# A nanobody interface on cyanobacterial ferredoxin

The target was a ferredoxin from Cyanophyceae, possibly a single domain of the protein. The site spanned several strands and their neighbouring loops. Every structure and change in binding described here was computed, not measured.

Target sequence: MNSSPIRQVFVCQHLTCSKDGAAKVLATLQQQKIVNVSIKACGCLGLCGSGPIVVVFPDNVYYWHVTPKKALAIIETHLLGNVEIPSMMHPRLHPN

Starting nanobody: EVQLVESGGGLVQAGGSLRLSCVASGITIEHNAMAWYRQPPGNERDWVATIFHENTFYADSVKGRFTVSRDNAKNTLYLQMNSLEPEDTATYYCWDNLNKIWGQGTLVTVSS

In silico complex, binder last:
Amino acid sequence: MNSSPIRQVFVCQHLTCSKDGAAKVLATLQQQKIVNVSIKACGCLGLCGSGPIVVVFPDNVYYWHVTPKKALAIIETHLLGNVEIPSMMHPRLHPN
Amino acid sequence: EVQLVESGGGLVQAGGSLRLSCVASGITIEHNAMAWYRQPPGNERDWVATIFHENTFYADSVKGRFTVSRDNAKNTLYLQMNSLEPEDTATYYCWDNLNKIWGQGTLVTVSS
């Protein structure tokens, strides 16, 4: 039975290219109270040019170029609606 | 043919340690997000740990006790499990996020 799995979400940022983009994404995600979801920061994943990355576990989904608007979409569609967003997935980690 | 084969499970007393291995064939795991999951008896499969490049991620329940690692020369994913507790009893599965492939699982039983 898998109605609302416990999820751990990490907001990861490229250290050399971003000023505070990941911080804004993290704040956006953390301002929404979502049952069974924890949201944490992580360091650089080594994916230069990918912008802030949001990783969702246990789903193993990596979203890239995440903005605060896209973070709201992740909340609404993926975290609350339990539907992944393929168009936002990192193409190298989620090839067609 | 792509396969992930787990090994290293067994019976261990609480407080003990085990090291699980997941050998990949038909693919190279070096650049993939690789993960360990576990399914306790009568329960659903839970995420344990993930490794991708230099980063490792752990479920809160195992952080500080378990370490995920990879040996690219052997095309093998590892899970070092220390300070084992009876609630760690489960079948442990290897997962390749890129190819969406599960291994067959290896049983770990932790006795008190």

Numbering runs sequentially along each chain rather than by an antibody scheme. Mutations were all in the binder, and each variant was built on and compared with the incumbent, the best design so far.

## CDR2 and the Cys44 loop

N55Y in the binder weakened predicted binding. Asn55, in CDR2, had hydrogen-bonded to the backbone of target Cys44 and rested against Leu45. The variant had no reliable pose, but a rigid ring may have fitted poorly beside that loop.

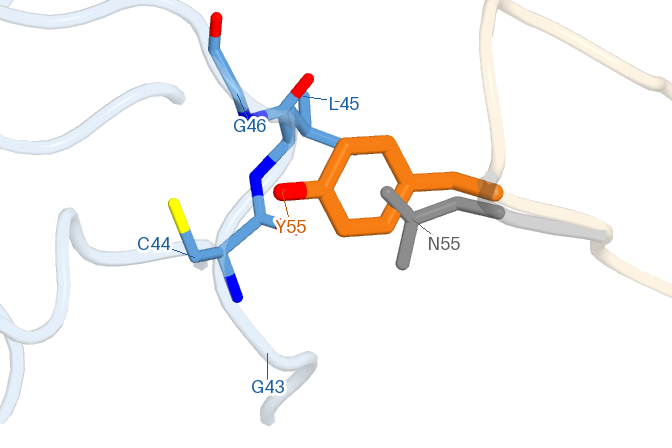
N55Y overlaid on the earlier pose near target Cys44 and Leu45, with the old side chain gray, the new one orange and target residues blue. Dashes in these pictures mark polar contacts in a single prediction; the text follows the consensus of the predictions, so the two can differ.

N55D seemed to diminish predicted affinity, and its placement was uncertain. Aspartate resembles asparagine in shape but cannot donate a side-chain hydrogen bond, which may have mattered at the backbone of target Cys44.

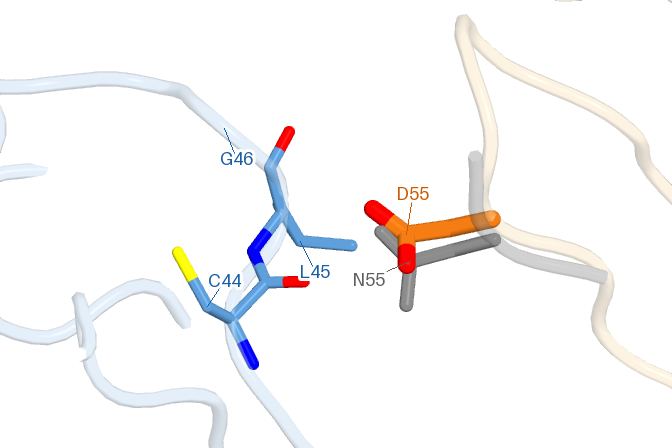
N55D beside target Cys44, Leu45 and Gly46.

## The strand face

Following A35R, the binder was predicted to bind less tightly. Ala35, in CDR1, had made no lasting target contact, and the variant found no dependable pose. The contacts left the loss unexplained, though arginine may have been too large.

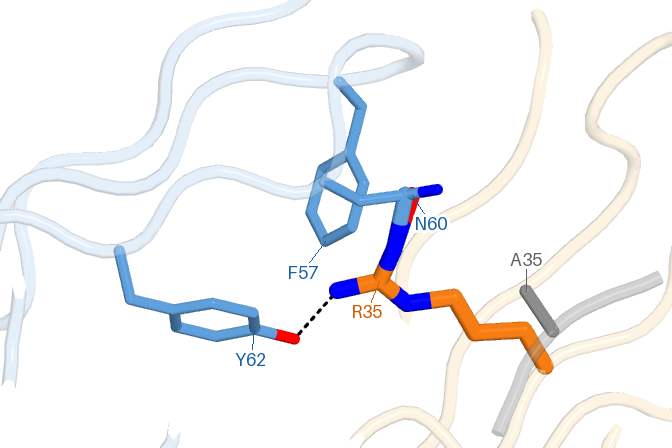
A35R with target Phe57, Asn60 and Tyr62.

The effect of A33F+F57I on predicted binding was a reduction. Binder Ala33 in CDR1 had touched target Tyr62, while binder Phe57 in CDR2 had lain against target Phe10, Cys12, Cys42, Leu45 and Phe57. The new pose was unresolved, and either mutation could have disturbed the fit.

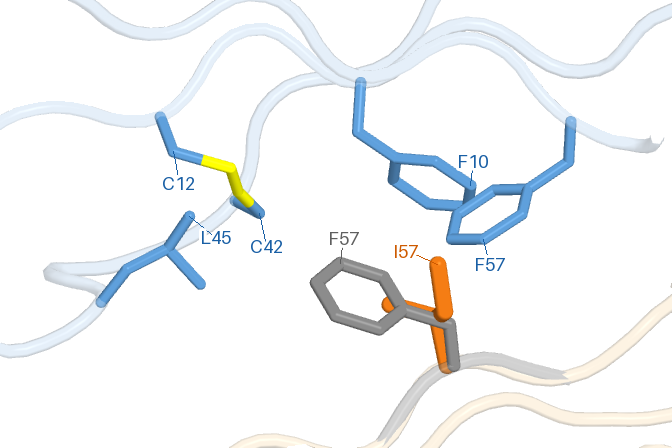
F57I overlaid on the earlier pose among target Phe10, Cys12, Cys42, Leu45 and Phe57.

For F57N+Y58F, the computed change in binding was a decrease, with no trustworthy pose. Binder Tyr58 had only grazed target Gln8, so a small amide facing the hydrophobic patch was the likelier cause, although the pairing could not establish that.

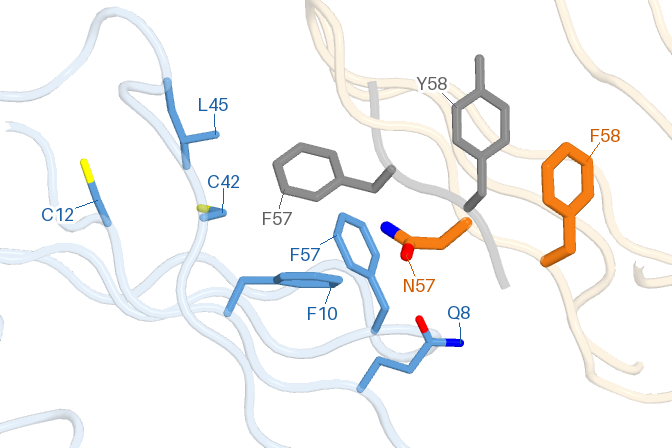
F57N+Y58F with target Gln8, Phe10, Cys42 and Phe57.

T50L weakened predicted binding. Thr50, in CDR2, had sat against target Phe57. The model could not place the variant securely; leucine's bulk or lack of a polar group may have been the difficulty.

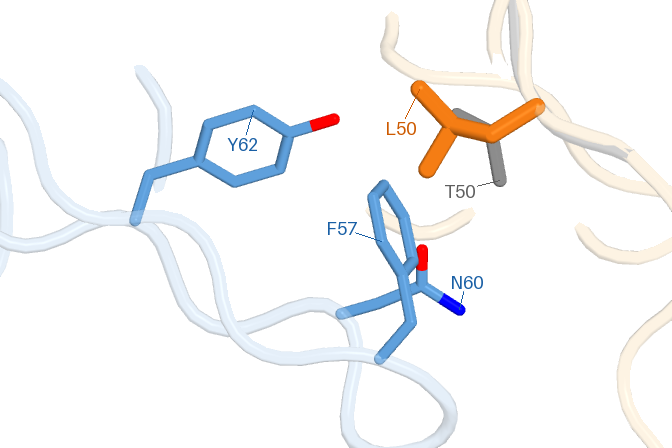
T50L overlaid on the earlier pose near target Phe57, Asn60 and Tyr62.

F57Y+N97F appeared to lower modelled affinity and left the pose in doubt. It added a hydroxyl at the hydrophobic patch and replaced CDR3's Asn97, which had touched target Asn60, with a nonpolar ring. Either could have mismatched its surroundings.

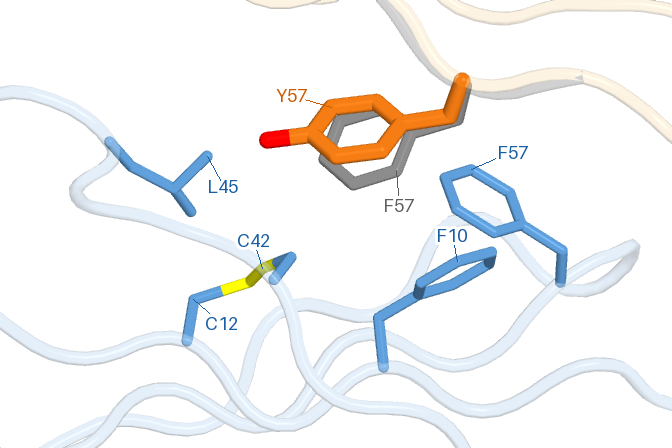
F57Y overlaid on the earlier pose among target Phe10, Cys12, Cys42, Leu45 and Phe57.

With T50S+F57M, the binder was expected to hold the target less tightly, and no clear pose emerged. Both original residues had touched target Phe57. Losing a methyl group and trading a flat ring for a flexible chain may have loosened that packing.

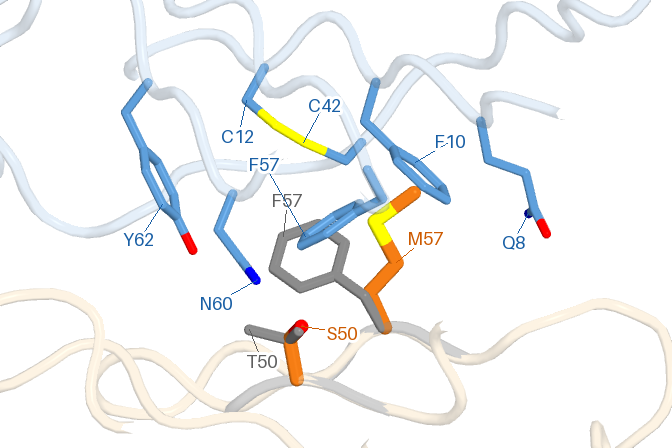
T50S+F57M overlaid on the earlier pose near target Phe10, Phe57, Asn60 and Tyr62.

## CDR3 and the Leu93 loop

Judged against the incumbent, L98I improved predicted binding and was carried forward. Leu98, in CDR3, had touched target Pro95; isoleucine reached Leu93 as well, suggesting that its branching suited this nonpolar surface. Elsewhere, binder Phe52 gained contact with target Leu45, and binder His53 hydrogen-bonded to that leucine's backbone.

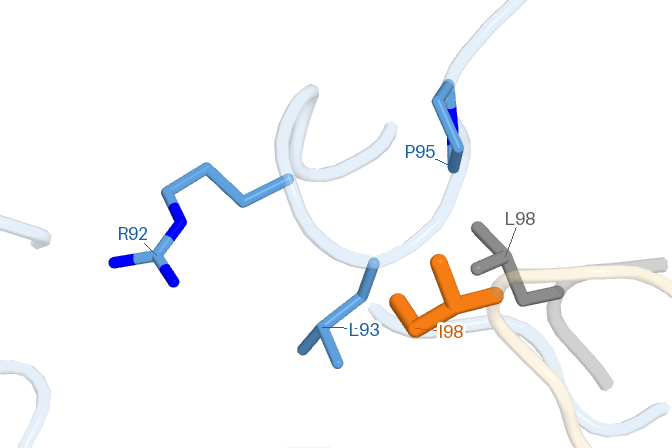
L98I beside target Arg92, Leu93 and Pro95.

## CDR2 across the loops and strands

The computed change for F52G was a large decrease in binding, without a credible pose. Binder Phe52 had bridged target Leu45, Leu47 and Leu93. Glycine removed that hydrophobic bridge and may also have made CDR2 more flexible.

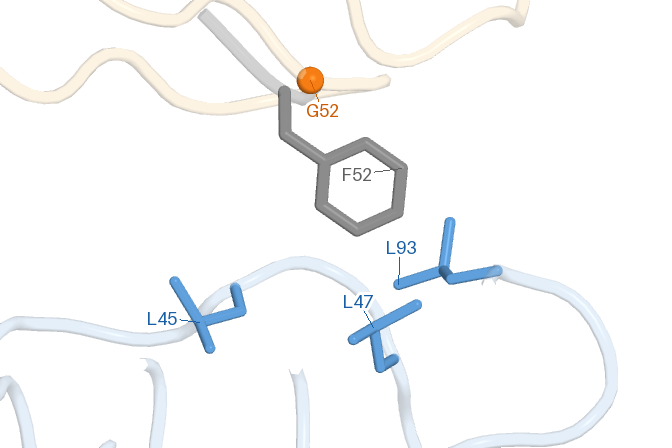
F52G with target Leu45, Leu47 and Leu93.

T50I greatly weakened predicted binding and gave no settled pose. Isoleucine kept the branching of Thr50, which had touched target Phe57, but lacked its hydroxyl. As with leucine, a larger, wholly nonpolar side chain appeared unsuitable here.

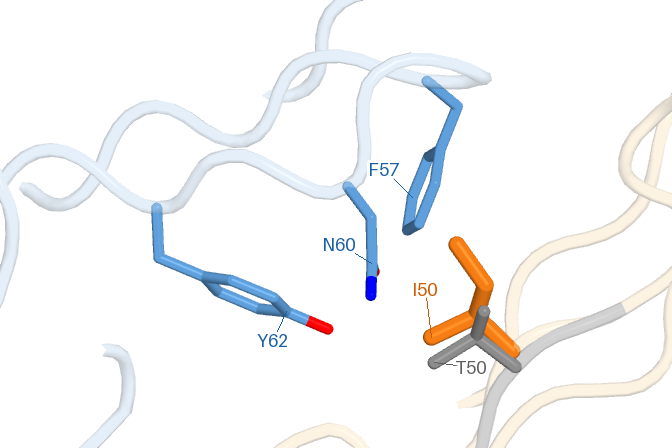
T50I overlaid on the earlier pose near target Phe57, Asn60 and Tyr62.

N55Y+Y58L seemed to diminish predicted affinity, with the pose again uncertain. Binder Asn55 had bonded to the target Cys44 backbone, and binder Tyr58 now bonded through its own backbone to target Gln8. Leucine could in principle keep that bond, while N55Y had already fared worse alone.

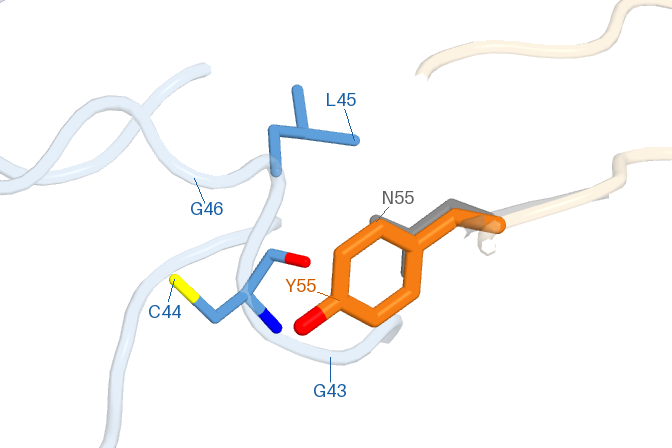
N55Y overlaid on the earlier pose beside target Gly43, Cys44, Leu45 and Gly46.

Following F57H, the binder was predicted to bind far less tightly and could not be placed reliably. Histidine's smaller, polar ring was probably a poor substitute for phenylalanine against the patch around target Phe10 and Phe57.

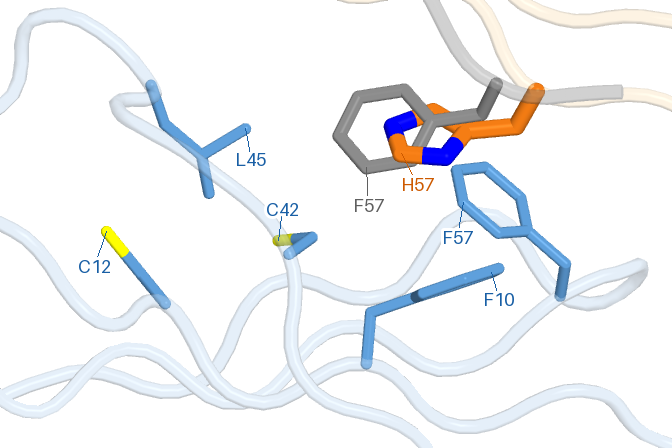
F57H among target Phe10, Cys12, Cys42, Leu45 and Phe57.

The effect of T50E on predicted binding was a large improvement, and this variant became the incumbent. Glutamate kept threonine's contact with target Phe57 and added hydrogen bonds to target Asn60 and Tyr62. Its methylenes could apparently lie along the ring while its carboxylate reached polar partners, which neither leucine nor isoleucine could bond to.

Nearby contacts shifted. Binder Tyr37 switched its hydrogen bond from the target Pro58 backbone to Asn60, and binder Phe52 reached target Tyr62. Binder His53 lost its bond to target Leu45 but touched Cys44, while binder Trp47 left target Gln8.

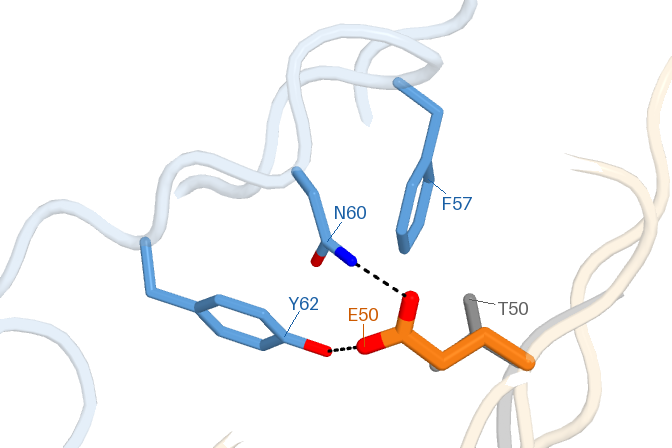
T50E with target Phe57, Asn60 and Tyr62.

For E50Q+N55Y, computed binding fell sharply and no firm pose remained. The pair neutralized the carboxylate bonded to target Asn60 and Tyr62 and removed the amide now bonded to the backbones of target Gly43 and Cys44. Since N55Y was unfavorable alone, the cost of E50Q remained unknown.

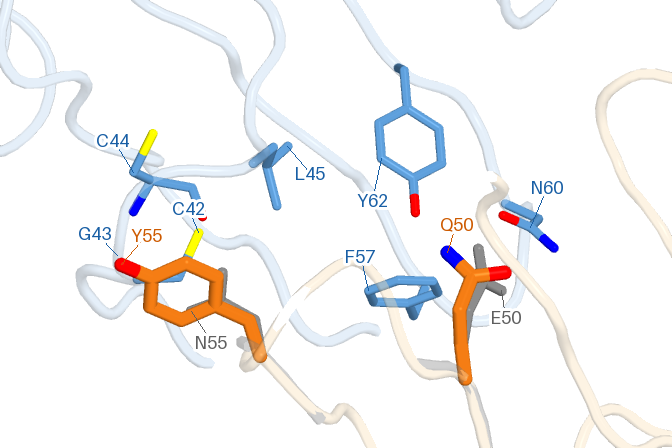
E50Q+N55Y overlaid on the earlier pose near target Gly43, Cys44, Asn60 and Tyr62.

## The flanking loops and the centre

N55R+I98Q strengthened predicted binding and became the incumbent. Binder Arg55 kept asparagine's contacts with target Gly43 and Leu45 and its bond to the Cys44 backbone, but lost the bond to Gly43. A flexible donor may have suited this loop better than tyrosine or aspartate. Binder Gln98 touched target Leu93 and Pro95, whereas Ile98 had by then held only Leu93.

Binder Ala33, Tyr37 and Trp47 regained contacts with target Tyr62, the Pro58 backbone and Gln8, respectively. Binder Phe52 left target Tyr62, and binder His53 stopped resting against target Cys44 and Leu45. Neither mutation could be credited alone.

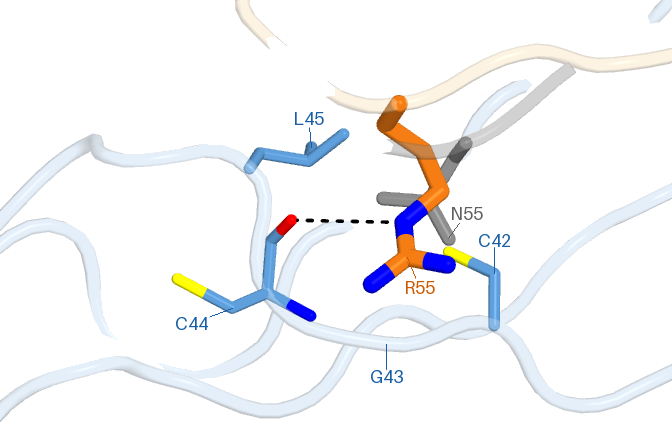
N55R beside target Cys42, Gly43, Cys44 and Leu45.

F57I on its own appeared to reduce modelled affinity greatly, leaving no convincing pose. Isoleucine is hydrophobic, but probably could not cover the patch from target Phe10 to Leu45 as the flat ring had.

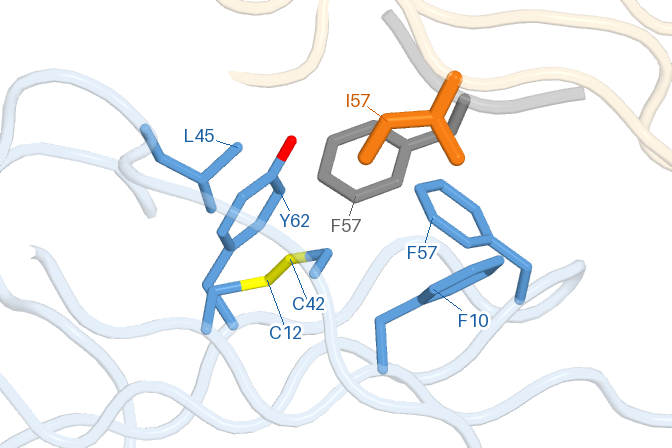
F57I among target Phe10, Cys12, Cys42, Leu45, Phe57 and Tyr62.

After N97D, the binder was expected to bind far less tightly, and its pose was undetermined. Binder Asn97 had been hydrogen-bonding to both the side chain and backbone of target Asn60. Aspartate removed a donor and added a charge near a residue already engaged by binder Glu50; either may have hurt.

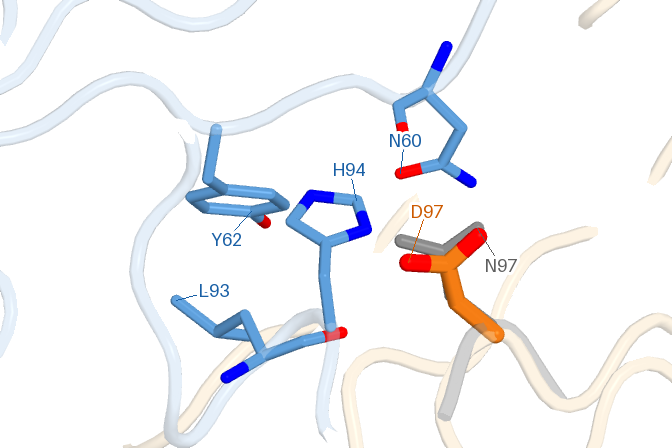
N97D overlaid on the earlier pose near target Asn60, Tyr62, Leu93 and His94.

## The whole interface

The best design carried T50E+N55R+I98Q, with Gln98 replacing the original leucine. Its modelled interface was confident, and its predicted binding was far better than the start's.

Final nanobody: EVQLVESGGGLVQAGGSLRLSCVASGITIEHNAMAWYRQPPGNERDWVAEIFHERTFYADSVKGRFTVSRDNAKNTLYLQMNSLEPEDTATYYCWDNQNKIWGQGTLVTVSS

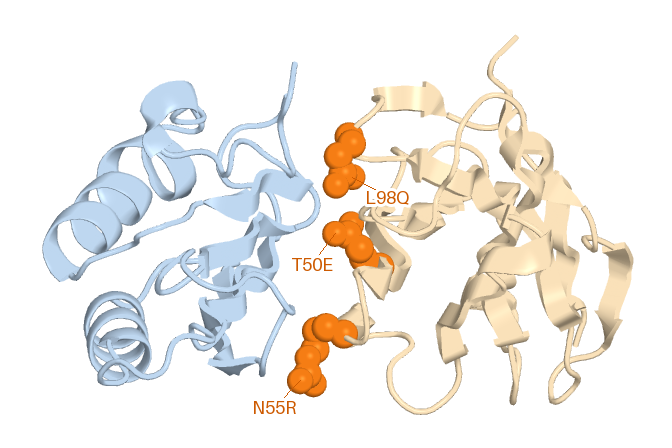
The final complex, with the target pale blue, the binder pale orange and side chains that differ from the start as orange spheres.

The predictions favored two phenylalanines in the binder: Phe57 on the patch of target Phe10, Cys12, Cys42, Leu45 and Phe57, and Phe52 across target Leu45, Leu47 and Leu93. Beside them, they favored binder Glu50 reaching target Asn60 and Tyr62, with binder Asn97 also bonding to Asn60.

At the edges, the models accepted a flexible donor, asparagine or arginine, at binder position 55. Isoleucine at 98 helped against target Leu93 and Pro95, while glutamine was tested only alongside Arg55. The binder's framework contacts were never mutated: Tyr37 and Trp47 near target Pro58, and Asp60 in a salt bridge with target Lys40.

In the binder, the predictions argued against replacing Phe57 or removing the Phe52 ring, and against leucine or isoleucine at 50, tyrosine or aspartate at 55, arginine at 35 and aspartate at 97.